Changing a nanobody against a NIPSNAP family protein

The target was a NIPSNAP family protein, or possibly one domain of it, from an Oscillospiraceae bacterium. The binder was a 124-residue nanobody, numbered here sequentially along the chain.

Target: MMYEVRIYRAKEGKFDKICNRFSDGTLRIFEKLNIEVTDFWIDKNKGVLVYVCKFDDIADQAKKWGLFSGDPEWKDLKMKSEENGPLLESIESFNMERAPFFNSK

Starting nanobody: QVQLVESGGGLVQAGGSLRLSCAASGRTANIMYMGWFRQAPGKEREFVAAILWRSDGTYYADSVKGRFTISRDNAKNTVYLQMNSLKPEDTAVYYCAAYPPYDASDGNDNLLYWGQGTQVTVSS

Folding the sequences together gives this model.
């Protein structure tokens, strides 16, 4: 069992558009491809969003991101959302495991 | 940005072997793992194998376990796929992929880097 934290930093003036892309399409495509999102957080003042995906292992992660990368619905959504330029300044990703010193219950 | 260049594809008889190579260049210092996918005409792209860049972890699709071996040469920034006991169903374009931990300042939402692909054809 593994987790991946993704941190998106929006370009100036693009934060609402990236959030809308998630709500209008990306999360549905994740559900279609069985990409489980366990947590989703935003900081609208700094234009940052953070979400956490859950995977069985690295093979599961590689498979699902490969499917996402090649998904025609995603390709169309990305192209349409970026008609007026890219939305993101940067993306960071970290593979993580639950910390043994913390119980989240 | 990372650039990936595959080589080693070709035509081979069933039961034969091929070795694929994928050379990585550019900002390669923070690659966590590299891998191979394949896509047959009219089918979805499927995972084949992956290797951790900093340790000895390897991962395989069930369909290739025992027949394919992934390896790496860190001095050459190269990953290899040794494909033995090839079957006609292994026929596909094979794509090299590099898995992020790297900051994708170009806004790449997938955080994956892909090669152009190399064709493998296994004839009966």
């Amino acid at each position: 069992m593994m987790y991946e934290v993704r941190i998106y930093r929006a370009k100036e003036g693009k934060f609402d558009k990236i959030c809308n892309r998630f709500s209008d399409g990306t999360l549905r495509i994740f559900e279609k491809l069985n990409i489980e999102v366990t947590d989703f957080w935003i900081d609208k003042n700094k234009g940052v969003l953070v979400y956490v995906c859950k995977f069985d292992d690295i093979a599961d992660q590689a498979k699902k991101w490969g499917l996402f990368s090649g998904d025609p619905e995603w390709k169309d959504l990305k192209m349409k959302s970026e008609e007026n330029g890219p939305l993101l300044e940067s993306i960071e990703s970290f593979n993580m495991e639950r910390a043994p010193f913390f119980n989240s219950k | 940005q990372v650039q990936l260049v595959e080589s080693g594809g070709g035509l081979v008889q069933a039961g034969g072997s091929l070795r694929l190579s994928c050379a990585a260049s550019g900002r390669t210092a923070n690659i966590m793992y590299m891998g191979w996918f394949r896509q047959a005409p009219g089918k979805e792209r499927e995972f084949v194998a992956a290797i951790l860049w900093r340790s000895d972890g390897t991962y395989y699709a069930d369909s290739v376990k025992g027949r394919f071996t992934i390896s790496r040469d860190n001095a050459k920034n190269t990953v290899y796929l040794q494909m033995n006991s090839l079957k006609p169903e292994d026929t596909a374009v094979y794509y090299c992929a590099a898995y992020p931990p790297y900051d994708a300042s170009d806004g790449n939402d997938n955080l994956l880097y892909w090669g152009q692909g190399t064709q493998v054809t296994v004839s009966s």

The site combined a helical surface, running from target Ile58 through Trp65 to Trp74, with neighbouring strands carrying Arg6 and Ile91. The nanobody's framework, CDR1 and CDR2 lay against the helical part, while CDR3 reached across to the strands. All structures and binding effects described here came from prediction, and none from laboratory measurement.

Each mutant was made from the incumbent, the best design up to that point, and compared with it. Changed residues always belong to the nanobody, and the partners they contact to the target.

1. The affinity of the D103M, L112M mutant was estimated to be higher than that of the starting design. In CDR3, Asp103 had grazed target Ile91 and Glu92, whereas Met103 made no steady contact; Met112 lay against Trp65 as the leucine had. Nanobody Met32 now met target Asn95, and nanobody Pro101 formed a backbone hydrogen bond with Ser93. Removing a negative charge near Glu92 may have let the loop settle against the strand. Both changes were carried forward.

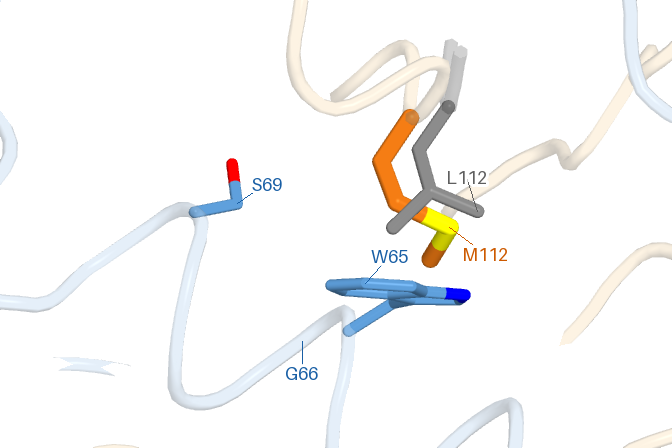
L112M beside target Trp65, Gly66 and Ser69, with the old side chain gray, the new one orange and target residues blue. Only one of the repeated predictions is pictured each time, with dashes for its possible hydrogen bonds; only those that persist from model to model count as bonds in the text.

2. For M32L with Y99K, the model expected binding to hold. Leu32 in CDR1 only brushed target Asn95. Tyr99 in CDR3 had hydrogen-bonded to Glu4 and Arg6 and rested against Trp65; lysine made a salt bridge with Glu4 but put a positive charge near Arg6. Attraction and repulsion may have roughly cancelled, and the incumbent stayed.

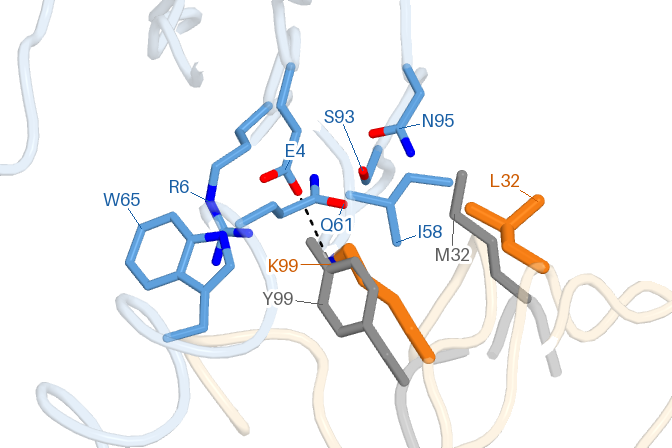
Y99K and M32L, with target residues including Glu4, Arg6, Trp65 and Asn95.

3. I read Y33R with Y59K as a large predicted loss for binding. Tyr33 in CDR1 had covered target Ile58 and Ala62, and Tyr59 in CDR2 had covered Ile58 and Ala59. With both replaced, the model could not place the nanobody reliably. Flexible, charged side chains were probably poor substitutes for aromatic rings on this nonpolar patch.

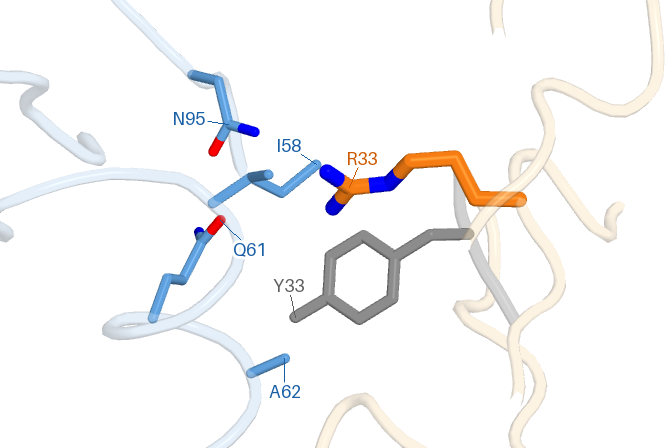
Y33R with target Ile58, Gln61, Ala62 and Asn95.

4. Y33K with Y99R was predicted to disfavor complex formation strongly, and no dependable binding mode emerged. Tyr33's contacts with target Ile58 and Ala62 were given up, along with Tyr99's at Glu4, Arg6 and Trp65. Since a positive charge at 99 had been tolerated in mutant 2, I suspected position 33 more.

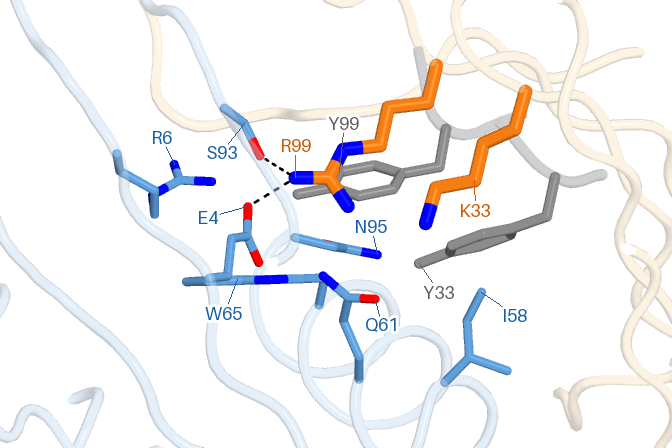
Y99R and Y33K, with target residues including Glu4, Arg6, Ile58 and Trp65.

5. The computed verdict on Y33R with S105F was sharply reduced binding. The complex was again too uncertain to read. Ser105 in CDR3 had only skimmed target Glu89, Ser90 and Ile91. A bulky phenylalanine there could have contributed, but the recurring feature was a charge replacing the Tyr33 ring over Ile58.

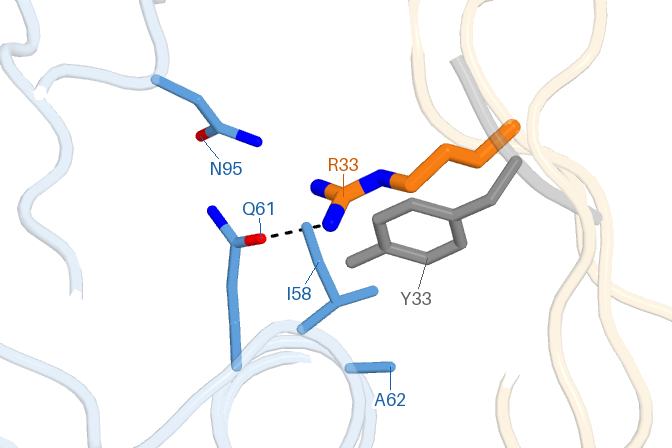
Y33R and the nearby target residues Ile58, Gln61, Ala62 and Asn95.

6. L52D with A104R was expected to leave affinity intact. Asp52 in CDR2 still touched target Ile58, and Arg104 in CDR3 remained as marginal to Ile91 as the alanine had been. Nanobody Met103 gained contact with Glu92, while Pro101 lost its backbone bond to Ser93. Both changed positions seemed peripheral enough to accept a charge, but neither change was kept.

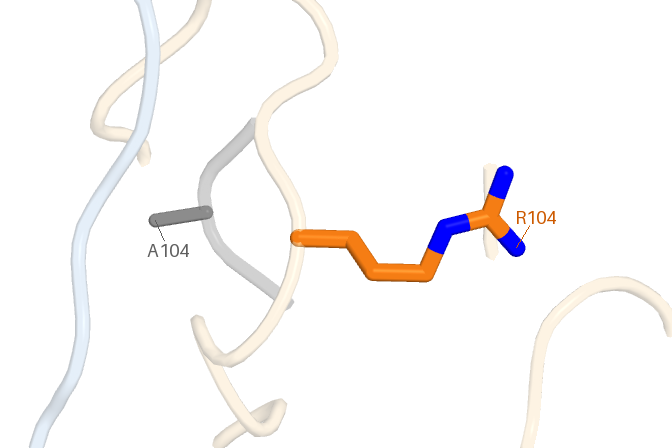
A104R, with the old binder laid onto the new pose and no target residue close enough to be drawn.

7. The Y59M, D109Q mutant's affinity was estimated to be lower than the incumbent's. Met59 retained target Ala59 but no longer reached Ile58. In CDR3, Asp109 had made a salt bridge with Arg21 and backbone hydrogen bonds to Arg6 and Tyr8; Gln109 lost these, while lying against Tyr8, Trp74, Leu88 and Ile91. Either the reduced cover of Ile58 or the missing polar contacts could have been responsible.

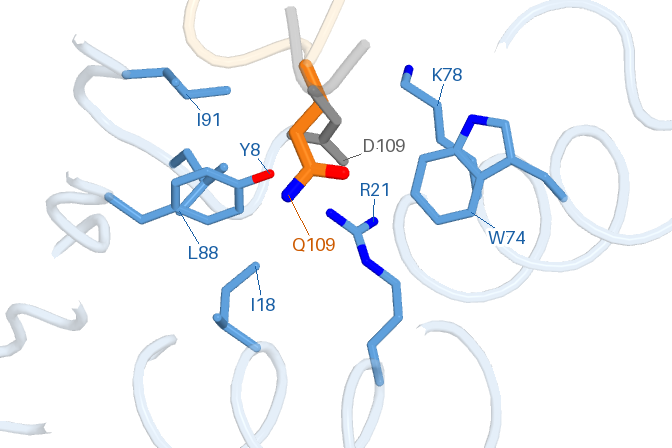
D109Q among target residues including Tyr8, Arg21, Trp74, Leu88 and Ile91.

8. For Y99F with S105N, the model expected binding to stay level. Lacking the hydroxyl, Phe99 gave up the hydrogen bonds to target Glu4 and Arg6 and rested on Ala62. Asn105 formed a backbone hydrogen bond with Glu89, and nanobody Tyr102 reached Ser90. The Tyr99 bonds appeared dispensable, or at least replaceable by contacts along the strand. The incumbent stood.

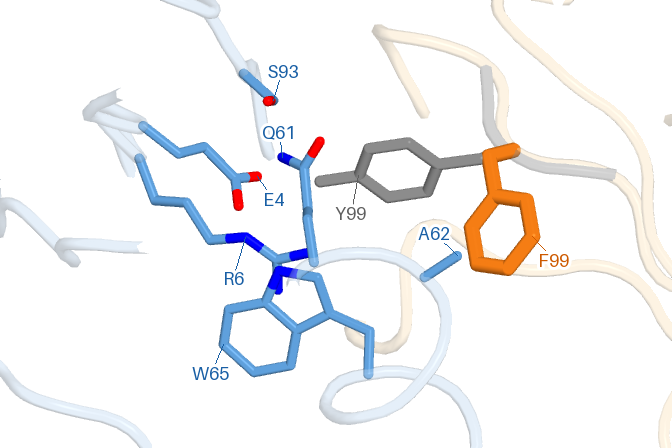
Y99F, with target residues including Glu4, Arg6, Ala62 and Trp65.

9. To my eye, Y99K with D109N was a non-event for predicted binding. Lys99 again paired with target Glu4 close to Arg6, and also hydrogen-bonded to Ser93. Asn109 exchanged the aspartate's contacts, including the Arg21 salt bridge, for a hydrogen bond to Ser69. That bridge therefore seemed inessential, perhaps because Asp109 also sat near the like charge of Glu82. This shifted my suspicion in mutant 7 toward Y59M. Neither change was retained.

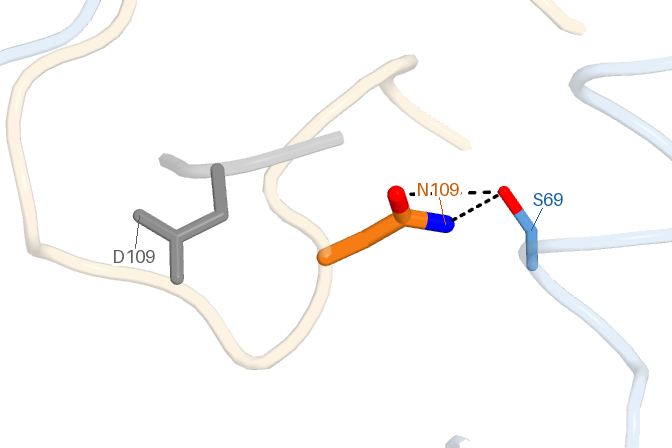
D109N beside target Ser69, with the old binder laid onto the new pose.

10. Y99M with P101V likely left complex formation unaffected in the model. Met99 kept the contact with target Trp65 but not the tyrosine's hydrogen bonds. Val101 in CDR3 preserved the bond to Ser93, which ran between backbones and so apparently did not need proline. The incumbent remained.

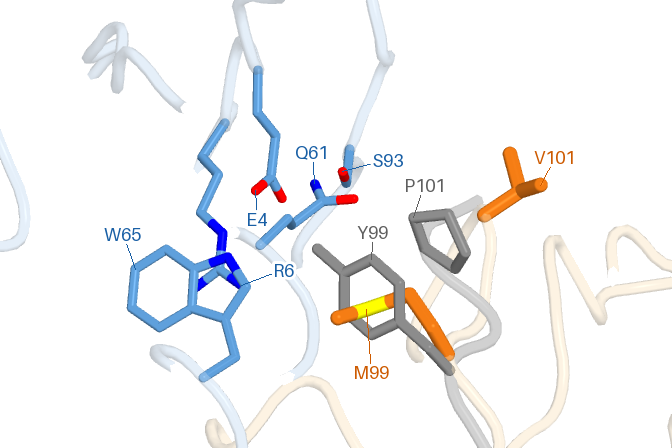
Y99M and P101V with target Glu4, Arg6, Gln61, Trp65 and Ser93.

11. The computed verdict on Y33N with S105N was greatly reduced binding, with no credible placement of the nanobody. S105N had been tolerated in mutant 8, which pointed to Y33N. Asparagine is neutral, so charge alone would not explain the sensitivity at 33; the broad ring against target Ile58 and Ala62 probably mattered in itself.

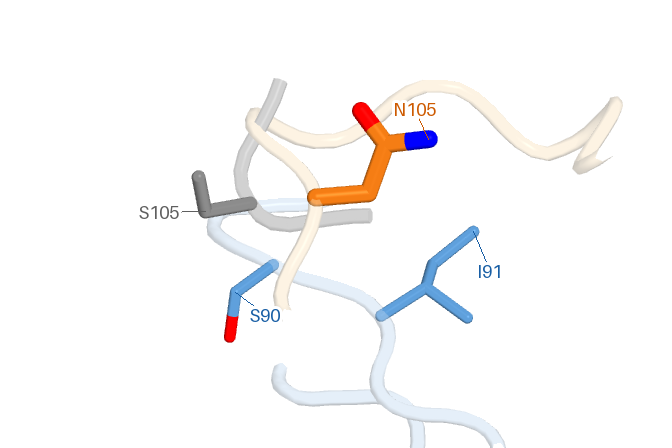
S105N beside target Ser90 and Ile91.

12. Y99V with D109Y was expected to lower affinity severely, and the model found no convincing complex. Valine is too short to reproduce Tyr99's reach to target Glu4 and Arg6. Tyrosine at 109 may have been too bulky for the aspartate's place among Arg21, Trp74 and Ile91. Both positions had accepted other residues, and I could not divide the blame.

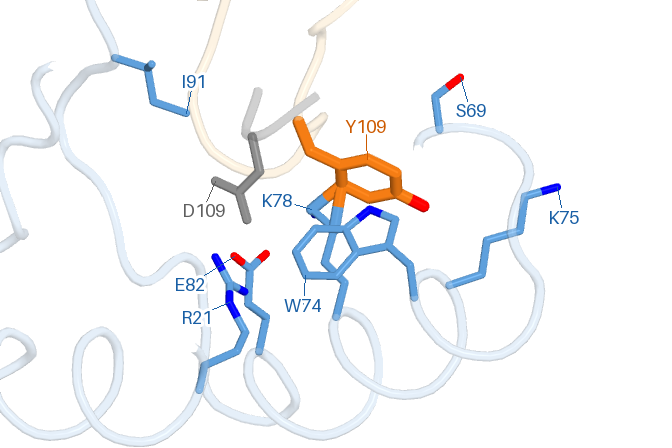
D109Y, with target residues including Arg21, Trp74, Lys78, Glu82 and Ile91.

13. The affinity of the Y33H, Y99F mutant was estimated to fall below the incumbent's. His33 made only glancing contact with target Ile58 and Gln61, while Phe99 rested on Ala62, as it had without apparent cost in mutant 8. Histidine's smaller, more polar ring seemed enough to preserve a recognizable complex, but covered the patch less well than tyrosine.

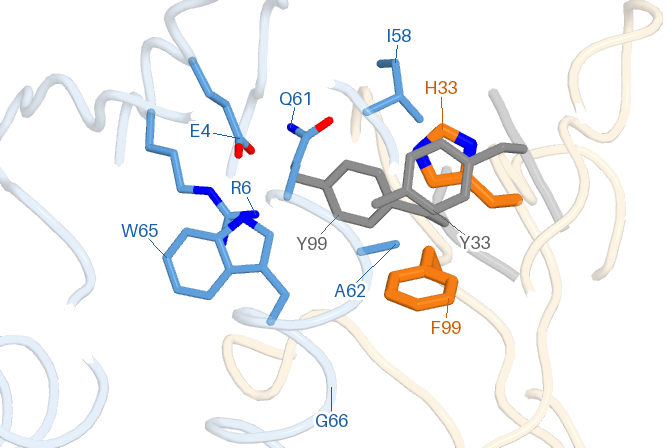
Y99F and Y33H, with target residues including Ile58, Gln61, Ala62 and Trp65.

14. For M32L with S105D, the model expected binding to rise. Leu32 lightly touched target Ile58 and Asn95, where methionine had sat more firmly on Asn95, and Asp105 merely brushed Glu89. These contacts did not explain the gain. M32L had been part of a neutral pair in mutant 2, which hinted at S105D without isolating it. Both changes entered the incumbent.

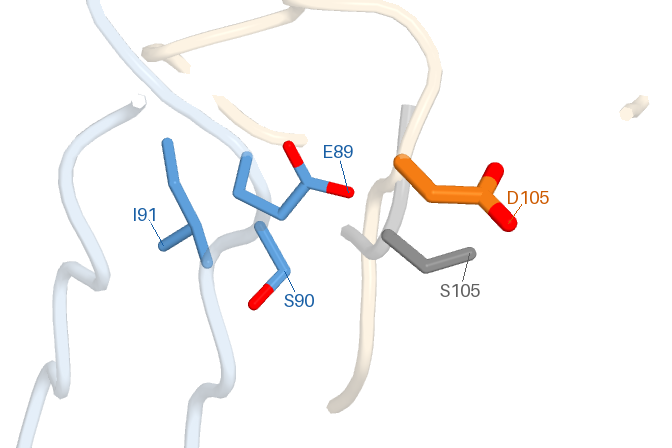
S105D beside target Glu89, Ser90 and Ile91.

15. As I saw it, Y59M with Y99H was a loss for predicted binding. Met59 again kept target Ala59 and let go of Ile58. His99 retained a hydrogen bond to Arg6, but not Tyr99's contacts with Glu4, Ser93 and Trp65. Backbone bonds gained elsewhere in CDR3 did not compensate. Given the tolerance often seen at 99, uncovering Ile58 was the likelier cause.

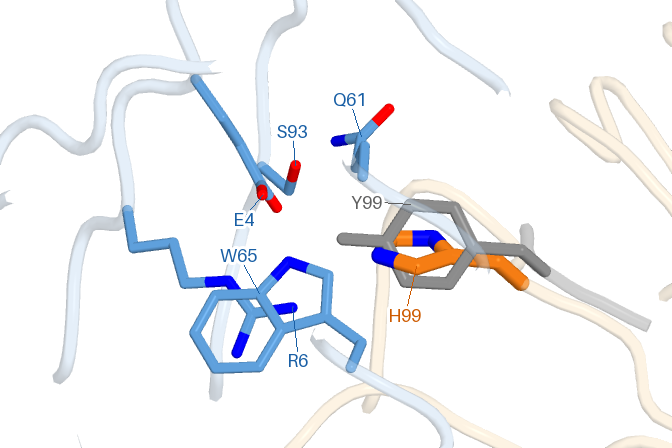
Y99H with target Glu4, Arg6, Gln61, Trp65 and Ser93.

16. P101T with N110D was predicted to favor complex formation strongly. Thr101 maintained backbone bonding to target Ser93. In CDR3, Asn110 had lain against Phe68 and Ser69, hydrogen-bonding to Ser69 and, through backbone, to Arg6. Asp110 lost the Arg6 bond but added contact and a hydrogen bond with Trp74. Nanobody Tyr33 gained a hydrogen bond to Gln61, and Tyr99 turned from Glu4 and Arg6 to the backbone of Ala62. A carboxylate is a good acceptor for serine and tryptophan donors and may have anchored the loop, though threonine could also have helped. Both changes were carried forward.

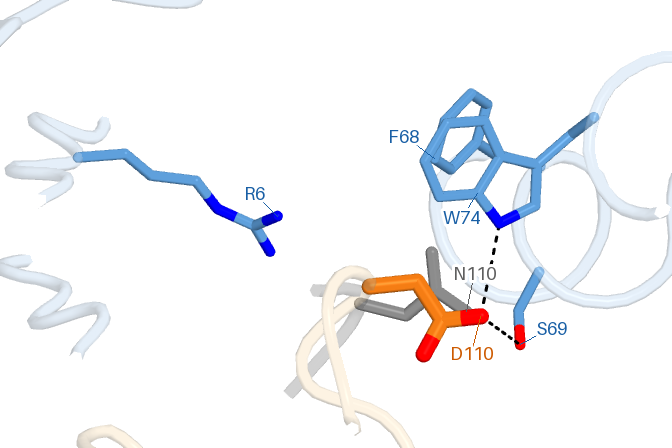
N110D with target Arg6, Phe68, Ser69 and Trp74.

17. The computed verdict on Y99F with L111F was much weaker binding. Phe99 lost the bond to target Ala62 and lay against Trp65. In CDR3, Leu111 had touched Arg6 and Ile91; phenylalanine also reached Tyr8, Trp65 and Phe68. However, nanobody Met103 lost its side-chain fit against Ser90 and Ile91, and Asp110 left Phe68. The larger ring may have wedged its neighbours away, although the hydroxyl at 99 might also have mattered more in this incumbent.

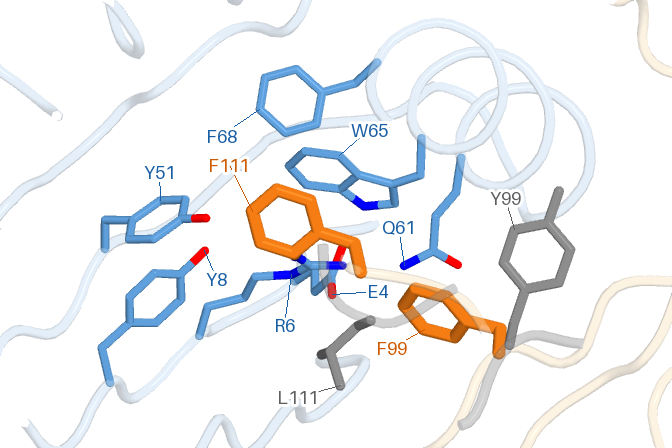
L111F and Y99F, with target residues including Arg6, Tyr8, Trp65 and Phe68.

18. Y59T with D109Y was expected to lower affinity greatly. Thr59 touched target Ala59 but not Ile58. Tyr109 gave up the Arg21 salt bridge and the fit against Trp74 and Leu88, making instead a backbone bond with Lys78 and a contact with Ile91. Nanobody Tyr33 also lost Gln61. Both positions had featured in earlier losses, so both changes may have contributed.

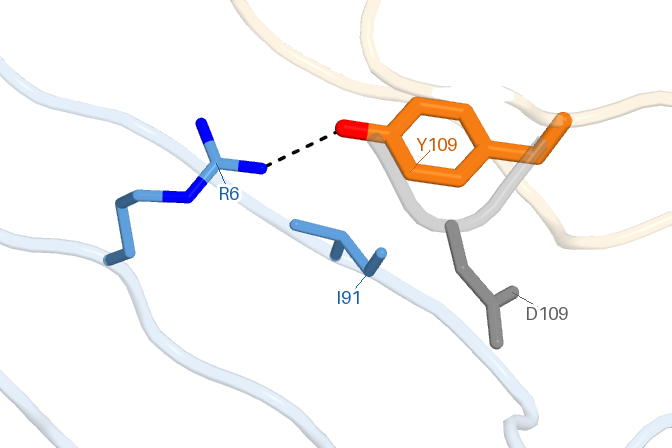
D109Y with target Arg6 and Ile91, the old binder laid onto the new pose.

The best design overall was mutant 16, carrying M32L, P101T, D103M, S105D, N110D and L112M. It was predicted to bind far better than the start, with a confidently modelled interface.

Final nanobody: QVQLVESGGGLVQAGGSLRLSCAASGRTANILYMGWFRQAPGKEREFVAAILWRSDGTYYADSVKGRFTISRDNAKNTVYLQMNSLKPEDTAVYYCAAYPTYMADDGNDDLMYWGQGTQVTVSS

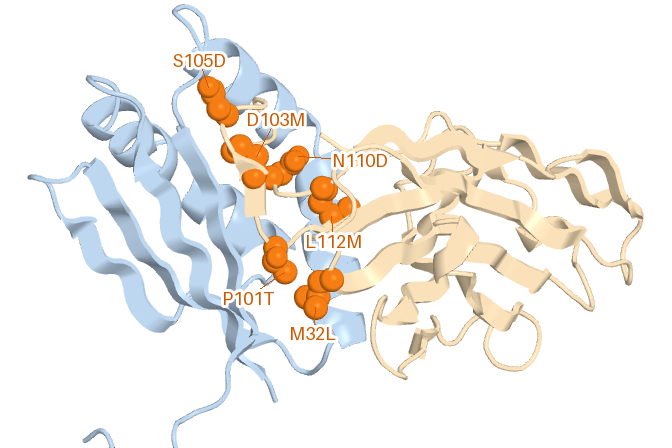
The final complex, with the target pale blue, the binder pale orange and side chains that differ from the start as orange spheres.

Changes always came in pairs, so the preferences at single positions remain inferences. On the helical side, the predictions favored nanobody tyrosines at 33 and 59, covering target Ile58 and its neighbouring alanines. Framework Phe37, Phe47 and Trp114, never varied, joined Met112 in covering the helix from Ala62 to Ser69.

Along the target strand, the favored design used backbone hydrogen bonds from nanobody Thr101, Met103 and Asp105 to Ser93, Ile91 and Glu89. It had a nonpolar side chain at 103 and an acid at 105, which in the final model paired with target Lys11. Deeper in the site, the predictions favored Asp110 accepting hydrogen bonds from target Ser69 and Trp74, a compact polar residue at 109 (aspartate paired with Arg21, though asparagine was tolerated), and leucine at 111. Nanobody positions 52, 104 and, in earlier incumbents, 99 were more forgiving. The predictions argued against replacing either tyrosine over Ile58, and against forcing aromatic rings into 109 or 111.